The starting design was a 64-residue minibinder with two helices, directed against a formylglycine-generating enzyme family protein from Methanolobus.

Target sequence: MVHCETVNRIDKHNKIHNNEQKEECKVYLNSISMEFVLIPSGKFMMGSKQDSTENPTHEVTISEPFFLGKYPVTQKEWMSIMGSNPSLFPGHDNHPVEQVSWDDVQEFISKLNEKEGTDKYRLPSEAEWEYACKAGTTSKYYFGDDESDLDEYGWCSGKTTHPVGQKKPNPWGLYDMNGNVWEWCEDKWHSSFEGAPADGRPWEYSTSSLRIDRGGCWSSLSRFCRSALRSANIADDRMGFTGFRVLREV

Starting binder sequence: SNKPPSLLEYFLDKLMGLYKYYLEGDGSEEPKKEIKETEKKLAKDIKAFIKAAKKDPNYRHLVE

Computed backbone of the complex, before any changes:
Amino acid sequence: MVHCETVNRIDKHNKIHNNEQKEECKVYLNSISMEFVLIPSGKFMMGSKQDSTENPTHEVTISEPFFLGKYPVTQKEWMSIMGSNPSLFPGHDNHPVEQVSWDDVQEFISKLNEKEGTDKYRLPSEAEWEYACKAGTTSKYYFGDDESDLDEYGWCSGKTTHPVGQKKPNPWGLYDMNGNVWEWCEDKWHSSFEGAPADGRPWEYSTSSLRIDRGGCWSSLSRFCRSALRSANIADDRMGFTGFRVLREV
Amino acid sequence: SNKPPSLLEYFLDKLMGLYKYYLEGDGSEEPKKEIKETEKKLAKDIKAFIKAAKKDPNYRHLVE
């Protein structure tokens, strides 16, 4: 399990500084100042009984830790790699980027990898996303079952996106896992979890060409922001309700 | 009743939020787009999604 406190950046010696305690939390800051949180290896129950598309619940083993973006990718971060801002709600460096296709996101990730001379950046799989969102909890939301508390943790039922990181984080220090923008995952859509991988890899073989997005967005009804709720879109559509966050392999 | 498959319901929720913004903006005075043009675009988006999803067993019977 990763112990995480707020840290502004890792110094040039890869040392995490924490002003409040003895234990250290690993926060990785990359070449374009994207912040990542180390997500531990472990097991979790993926899915739920709340909807047939989330059924059956099944145990997934995440055998290796990974870095996950602390926030959805911001407009500033997107522009620093892609050179333009496609967003419906532009002009705000720290709002999530949106109106990006799954294909556009793959291009962003390819350029980020090239910039850093690595192949370690990718989209999370659906399993990795849900694992990180639940952060060891088993309730409907990572903060409990009372959806009236959602407003403390995410941007839902509103009219616009908002700056990342303004609501409360989940137990692992991830922000905006509920609301703001739907977040692309690597996987293709399957109408249920029957036959789903149990090792956390992306589920790419499908009769559908749709790609998974998760978490709900700024306009979503609260019930569409549940940790286990699954959605999907056409891979080359650019909609003002979907953005993404990046995973980096250790 | 015959509810749409959950995937379609979720897509429609996203689309409704987006198109409400196109019509009303963020609560400002003027609509962002004309109603007739917005209805045409909305219909196109719905049709494109259903067509793309038709290979999913849950949606095949919805394609005319």

Helix 1 formed most of the interface. Its L7 rested on target W189, Y10 on target F224 and L229–S231, L18 on target F241, and Y21 on target L88 and F89. Binder E9 paired with target R223, while binder K14 lay against target W182 and F241 and formed a salt bridge with target D213. Helix 2 met target L210 and I234 through F49 and A52. All structures and binding effects described here were computed, and none has been tested experimentally.

## Variant 1

F11M/K41R was predicted to impair binding, and the starting design remained the template. Binder F11 had grazed target N233 and F241, and methionine was similarly marginal beside target A232 and N233. Binder R41 only just reached target L88. These faint contacts did not explain the loss.

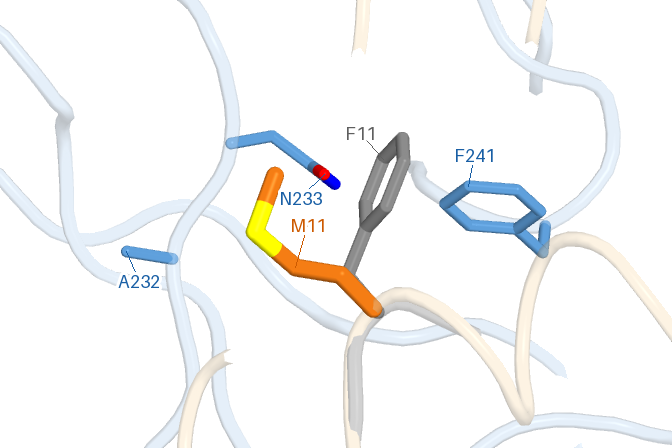
F11M near target A232, N233 and F241, with the old side chain gray, the new one orange and target residues blue. Throughout, dashed lines are the polar contacts of just the one model drawn; the description keeps to bonds found in a majority of the models.

## Variant 2

K3I/E34K was predicted to be beneficial and became the template. Neither position held a stable target contact before or after. Elsewhere, binder P4 gained packing against target T53 and S191, and binder Y59 against target Y205, suggesting an indirect effect on how the binder settled.

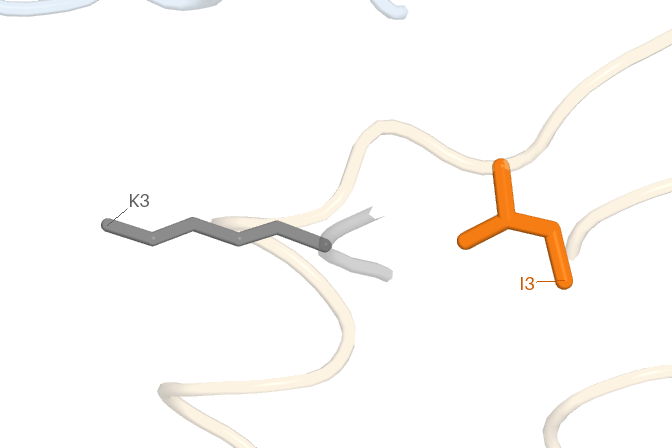
K3I, with the old binder superposed on the new pose and no target residue close enough to draw.

## Variant 3

K20E/K41R was predicted to be neutral and was not retained. Neither the old nor the new side chains engaged the target consistently, which may be why even a charge reversal at binder position 20 was tolerated.

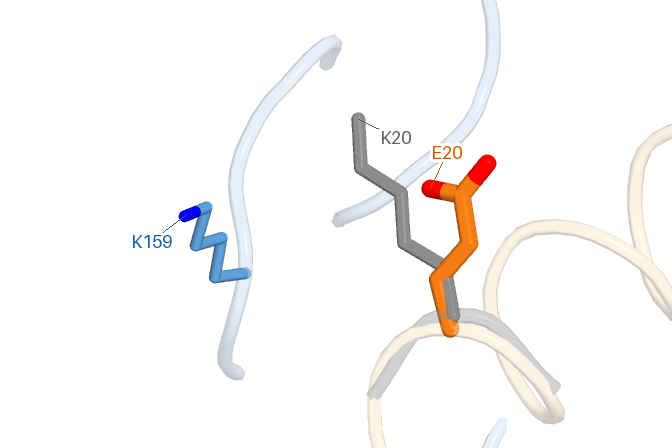
K20E beside target K159.

## Variant 4

The predicted effect of E9K/Y10V/G17L/Y22D was strongly negative, and the binder could not be placed reliably. E9K put a positive charge where glutamate had paired with target R223, and Y10V removed the ring lying on target F224 and L229–S231. G17L added bulk near target W218 and S219, while Y22D replaced a ring touching target L88 with an acid. Repulsion, lost packing and crowding could all have contributed.

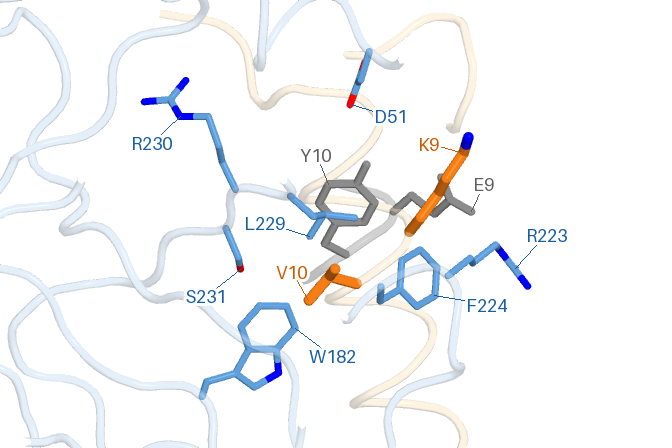
Y10V and E9K with target residues including R223, F224 and L229.

## Variant 5

K14L/A52T/A53M/L62A was predicted to diminish binding sharply. The binder adopted a different pose, in which L14 kept none of the lysine's contacts with target W182, F241, D213 and S231–N233. In the template, binder A52 and A53 had made backbone hydrogen bonds to target S208 and leaned on target L210. Afterwards, T52 merely rested against that serine and M53 was disengaged. Binder position 62 had no stable contact in either form.

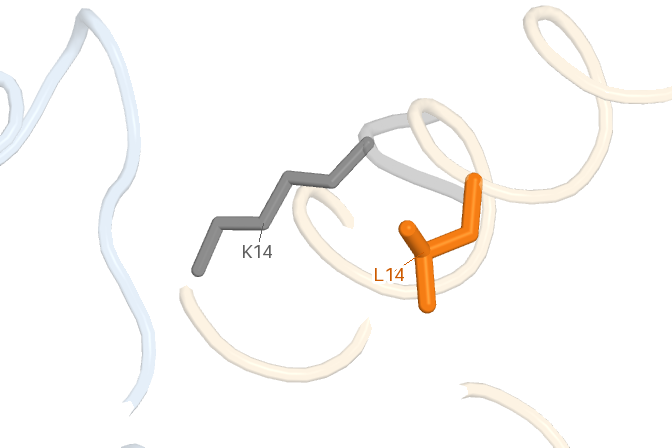
K14L, with the old binder overlaid on the new pose and no target residue within drawing range.

## Variant 6

F49Y/K55E was predicted to be deleterious. Binder Y49 stayed against target L210 and added a hydrogen bond to the backbone of target A232. However, binder position 55 lost its backbone hydrogen bond with target T207, and binder Y59 left target Y205. The new bond may not have repaid these losses and the cost of stripping water from a hydroxyl.

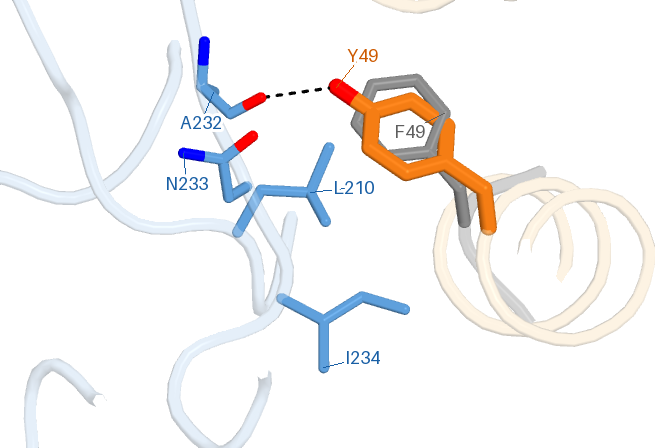
F49Y among target L210, A232, N233 and I234.

## Variant 7

Y21H/F49Y was predicted to impair binding severely. Binder H21 preserved the packing against target L88 and F89, whereas binder Y49 lost target L210 and only brushed target I234. F49Y was shared with variant 6, casting suspicion on the added hydroxyl, although neither variant isolated it.

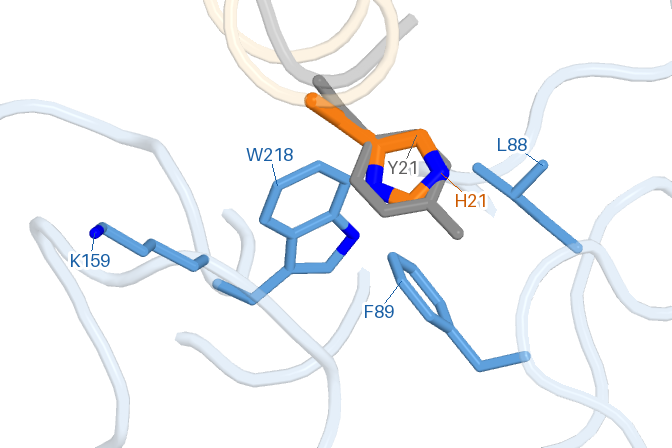
Y21H with target L88, F89, K159 and W218.

## Variant 8

For L7V/L18Q, the predicted effect was strongly negative. No dependable binding mode emerged. L7V shortened the side chain that had reached target W189, and L18Q introduced a polar amide where leucine had covered target F241. Either could have weakened the hydrophobic contact between helix 1 and these aromatic residues.

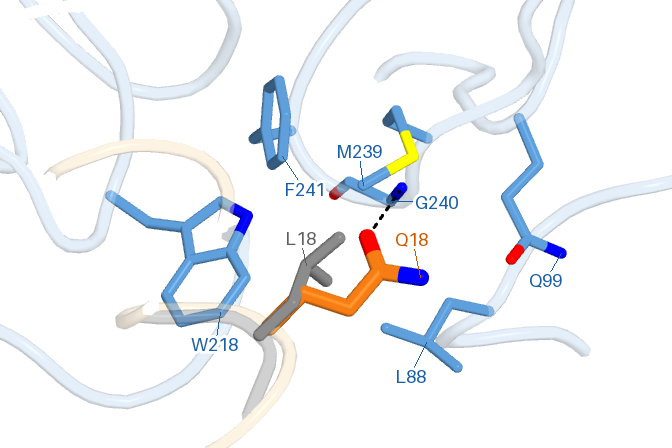
L18Q with target residues including W218, M239 and F241.

## Variant 9

A52F/D56N was predicted to be highly deleterious, leaving the binder's placement uncertain. Binder A52 had sat against target L210 and I234, with its backbone bonded to target S208 and S209, so a phenyl ring may not have fitted. D56N also removed the charge that had paired with target K188.

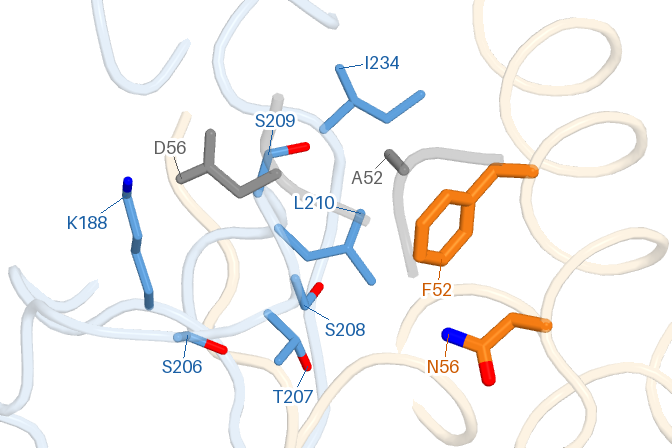
A52F and D56N, laid onto the earlier design's pose, near target K188, S206–L210 and I234.

## Variant 10

K41R/D45V was predicted to improve binding and became the template. Binder R41 formed a salt bridge with target D237, where lysine had made no lasting contact. Binder D45 had skimmed target M239, and valine had no stable partner. Since K41R had not formed this bridge in variants 1 or 3, removing the acid one helical turn away may have freed the arginine. Binder P4 also gained target W189, while binder F49, A52 and Y59 lost packing against target L210, I234 and Y205, respectively.

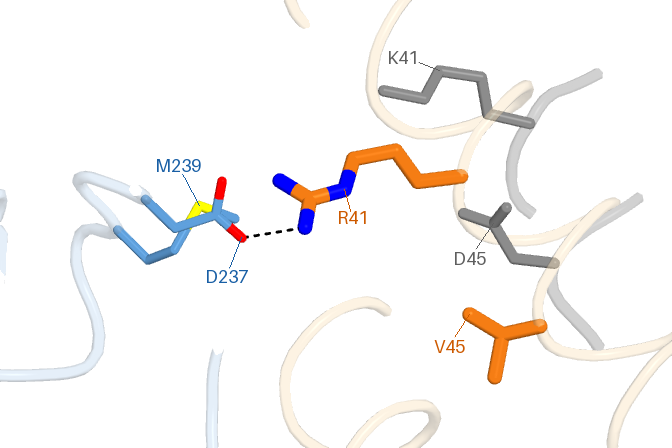
K41R and D45V near target D237 and M239, with the old binder superposed on the new pose.

## Variant 11

F11M/L18I/E24D/Y59H was predicted to leave binding essentially unchanged and was not kept. Binder I18 extended its packing from target F241 to W218, M239 and G240, but the shorter binder D24 lost glutamate's salt bridge with target K159. These changes may have offset each other. Binder positions 11 and 59 remained peripheral.

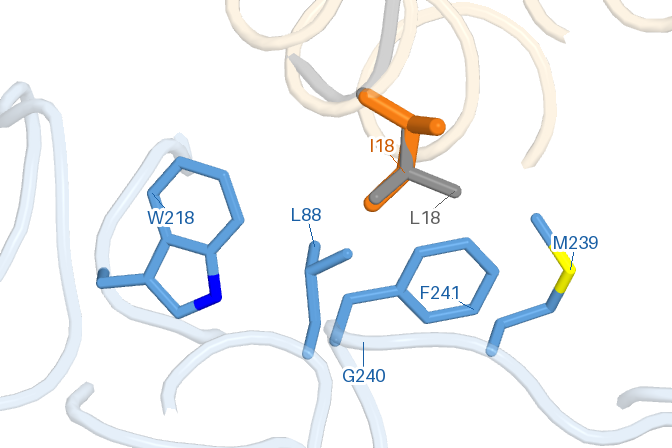
L18I among target L88, W218, M239, G240 and F241.

## Variant 12

F11M/K20E/Y21H/P31N was predicted to boost binding, and all four mutations entered the template. Binder H21 lay on target L88 and F89 as tyrosine had, M11 grazed target L210 and A232, and binder positions 20 and 31 still lacked stable contacts. Binder K14 lost a hydrogen bond to the backbone of target A232. The contacts did not account for the gain, but F11M and Y21H were evidently tolerable here despite appearing in earlier deleterious combinations.

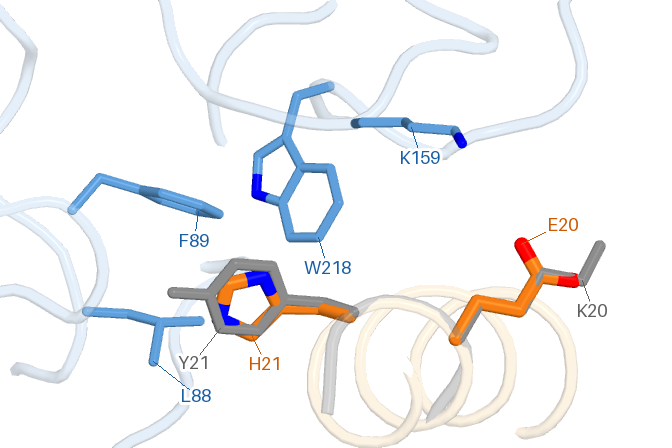
Y21H and K20E near target L88, F89, K159 and W218.

## Variant 13

The predicted effect of S6A/D13N was neutral, and the template stood. S6A removed a hydrogen bond to target D51, but binder Y59 formed one to the same residue, perhaps compensating. Binder N13 rested on target F224 as aspartate had, suggesting that this contact needed no charge.

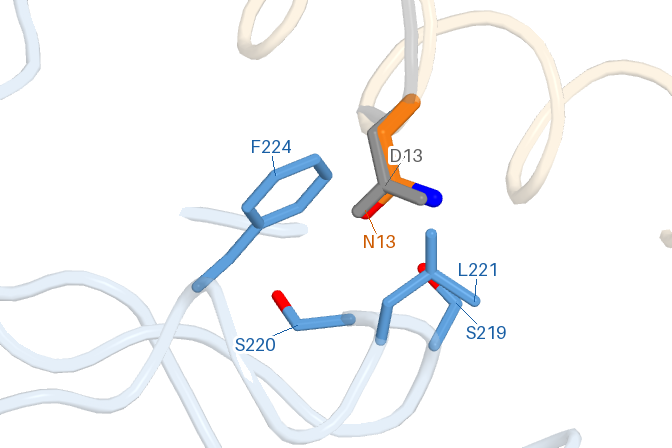
D13N beside target S219, S220, L221 and F224.

## Variant 14

M11N/K14R was predicted to be neutral and was not carried forward. Binder R14, long and cationic like lysine, kept the salt bridge with target D213, the packing against target W182 and F241, and the hydrogen bond to target S231. It exchanged a bond to target N233 for one to the backbone of target A232, which binder N11 also bonded. Binder D13 gained a bond to the backbone of target L221, while binder Y10 lost contact with target S231.

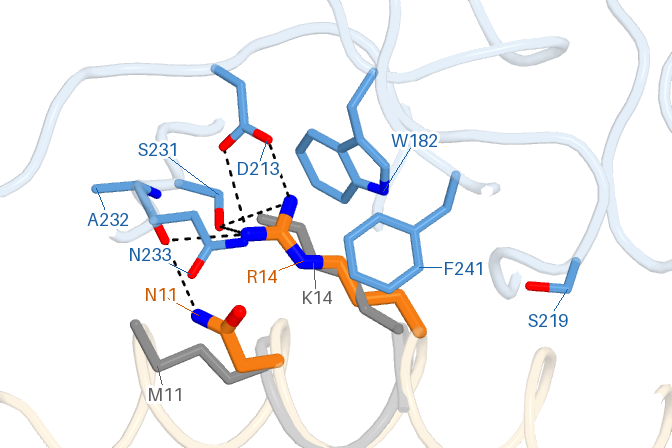
K14R and M11N with target residues including W182, D213, A232 and F241.

## Variant 15

E9I/Y10F/G17F/E24D was predicted to diminish binding greatly. E9I and E24D eliminated the salt bridges with target R223 and K159, and binder F10 kept target F224 and L229 but lost R230 and S231. Although binder F17 gained packing against target L88, W218 and F241, binder P4, S6 and D13 all lost contacts, so its bulk may have displaced the helix. E24D had been tolerated in variant 11, making the other mutations likelier causes.

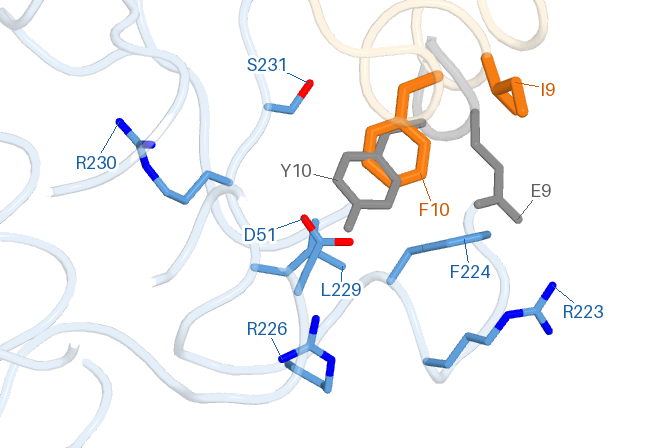
Y10F and E9I with target residues including R223, F224 and L229–S231.

## Variant 16

D13F/H21W/E24G/R41Q had a negative predicted effect. Binder F13 reached target L221 as well as F224, and binder W21 stayed on target L88 and F89. E24G and R41Q, however, abolished the salt bridges with target K159 and D237, and Q41 retained little contact with target M239. These losses, perhaps with glycine's tendency to destabilize helices, seemed to outweigh any benefit from larger rings.

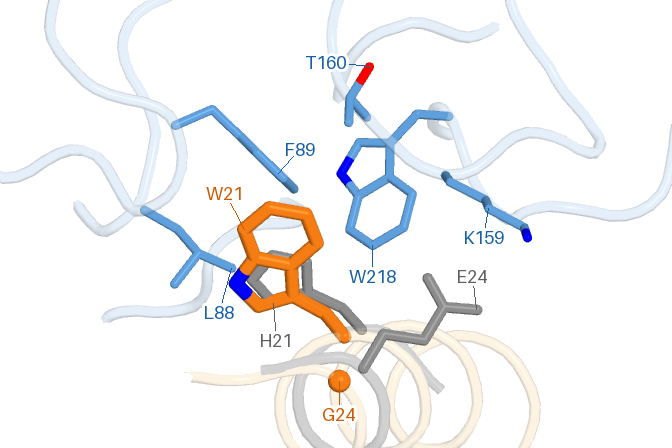
H21W and E24G near target L88, F89, K159, T160 and W218.

## Variant 17

K14N/Y22E was predicted to have no appreciable effect and was not adopted. Binder N14 lost the salt bridge with target D213 but still lay against target W182 and F241, and hydrogen-bonded to the tryptophan. Binder E22 and L18 lost contact with target L88 and M239, respectively, while binder D13 gained a bond to the backbone of target L221. A positive charge at binder position 14 thus appeared dispensable in this setting.

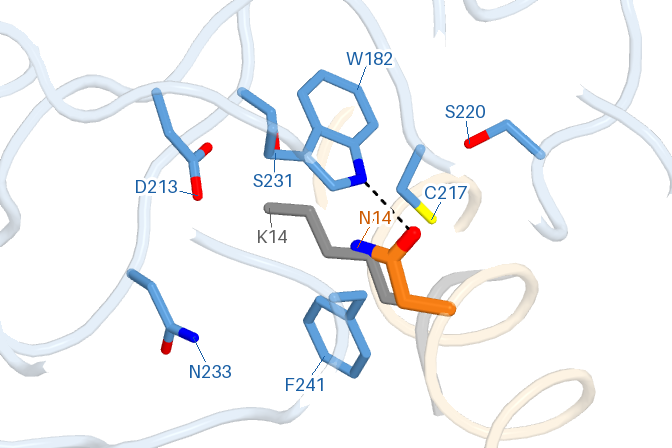
K14N with target residues including W182, D213 and F241.

## Variant 18

S1N/K14H/L18R/E24N was predicted to be strongly deleterious. Binder H14 kept its aromatic neighbors but lost target D213, and binder R18 paired with target D237 while remaining on target M239 and F241. Binder N24 traded the bridge to target K159 for contact with target L88 and F89. The pose shifted: binder D13 gained target S220 and binder E20 gained target K159, but P4 lost its packing and position 1 its faint contact with target T207. Placing a charge in the hydrophobic site of binder L18 may have contributed.

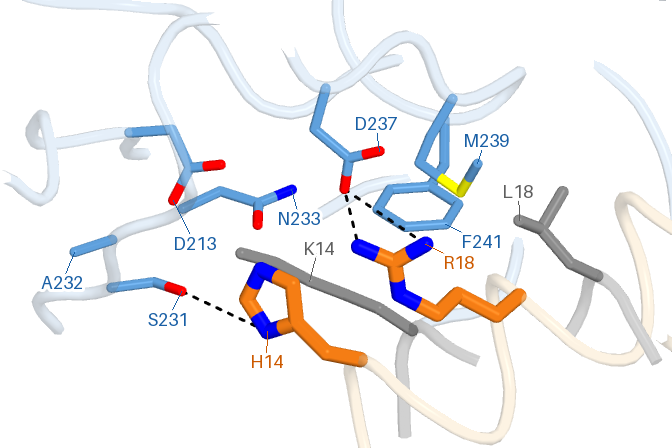
K14H and L18R with target residues including D213, S231, D237, M239 and F241.

## Final design and target preferences

Variant 12 was the best design overall and was predicted to bind far better than the starting design. It carried K3I/F11M/K20E/Y21H/P31N/E34K/K41R/D45V.

Final binder sequence: SNIPPSLLEYMLDKLMGLYEHYLEGDGSEENKKKIKETEKRLAKVIKAFIKAAKKDPNYRHLVE

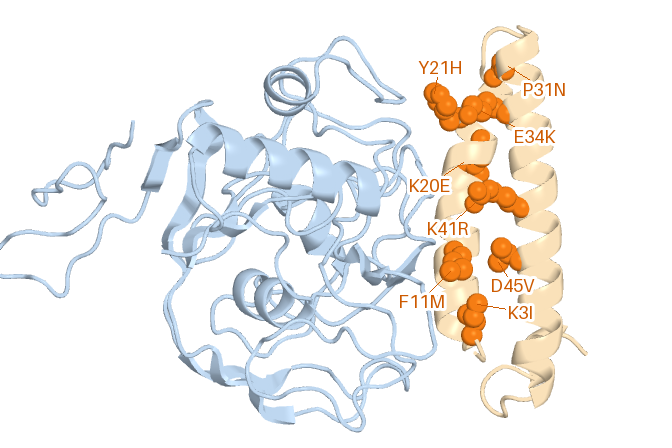
The final complex, with the target pale blue, the binder pale orange and side chains that differ from the start as orange spheres.

Because mutations were always combined, preferences at single positions remain inferences. The predictions favored preserving the contact face of helix 1: leucine at binder position 7 against target W189, glutamate at 9 opposite target R223, tyrosine at 10 on target F224 and L229–S231, and leucine or isoleucine at 18 on target F241. Binder position 14 suited lysine, arginine or asparagine, each packing against target W182 and F241 while hydrogen-bonding nearby. Position 21 suited a ring such as histidine or tyrosine over target L88 and F89. Around this core, the predictions favored binder P4 seated on target T53, W189 and S191, and binder R41, accompanied by V45, paired with target D237. Binder positions 6, 11, 13, 22 and 24 were more permissive.

The predictions disfavored combinations that shortened binder L7 or Y10, removed the acid at 9, put leucine or histidine at 14, made 18 polar or charged, added bulk at G17 or A52, or placed tyrosine at 49. New contacts tended not to improve predicted binding when the existing seating of helix 1 was disturbed.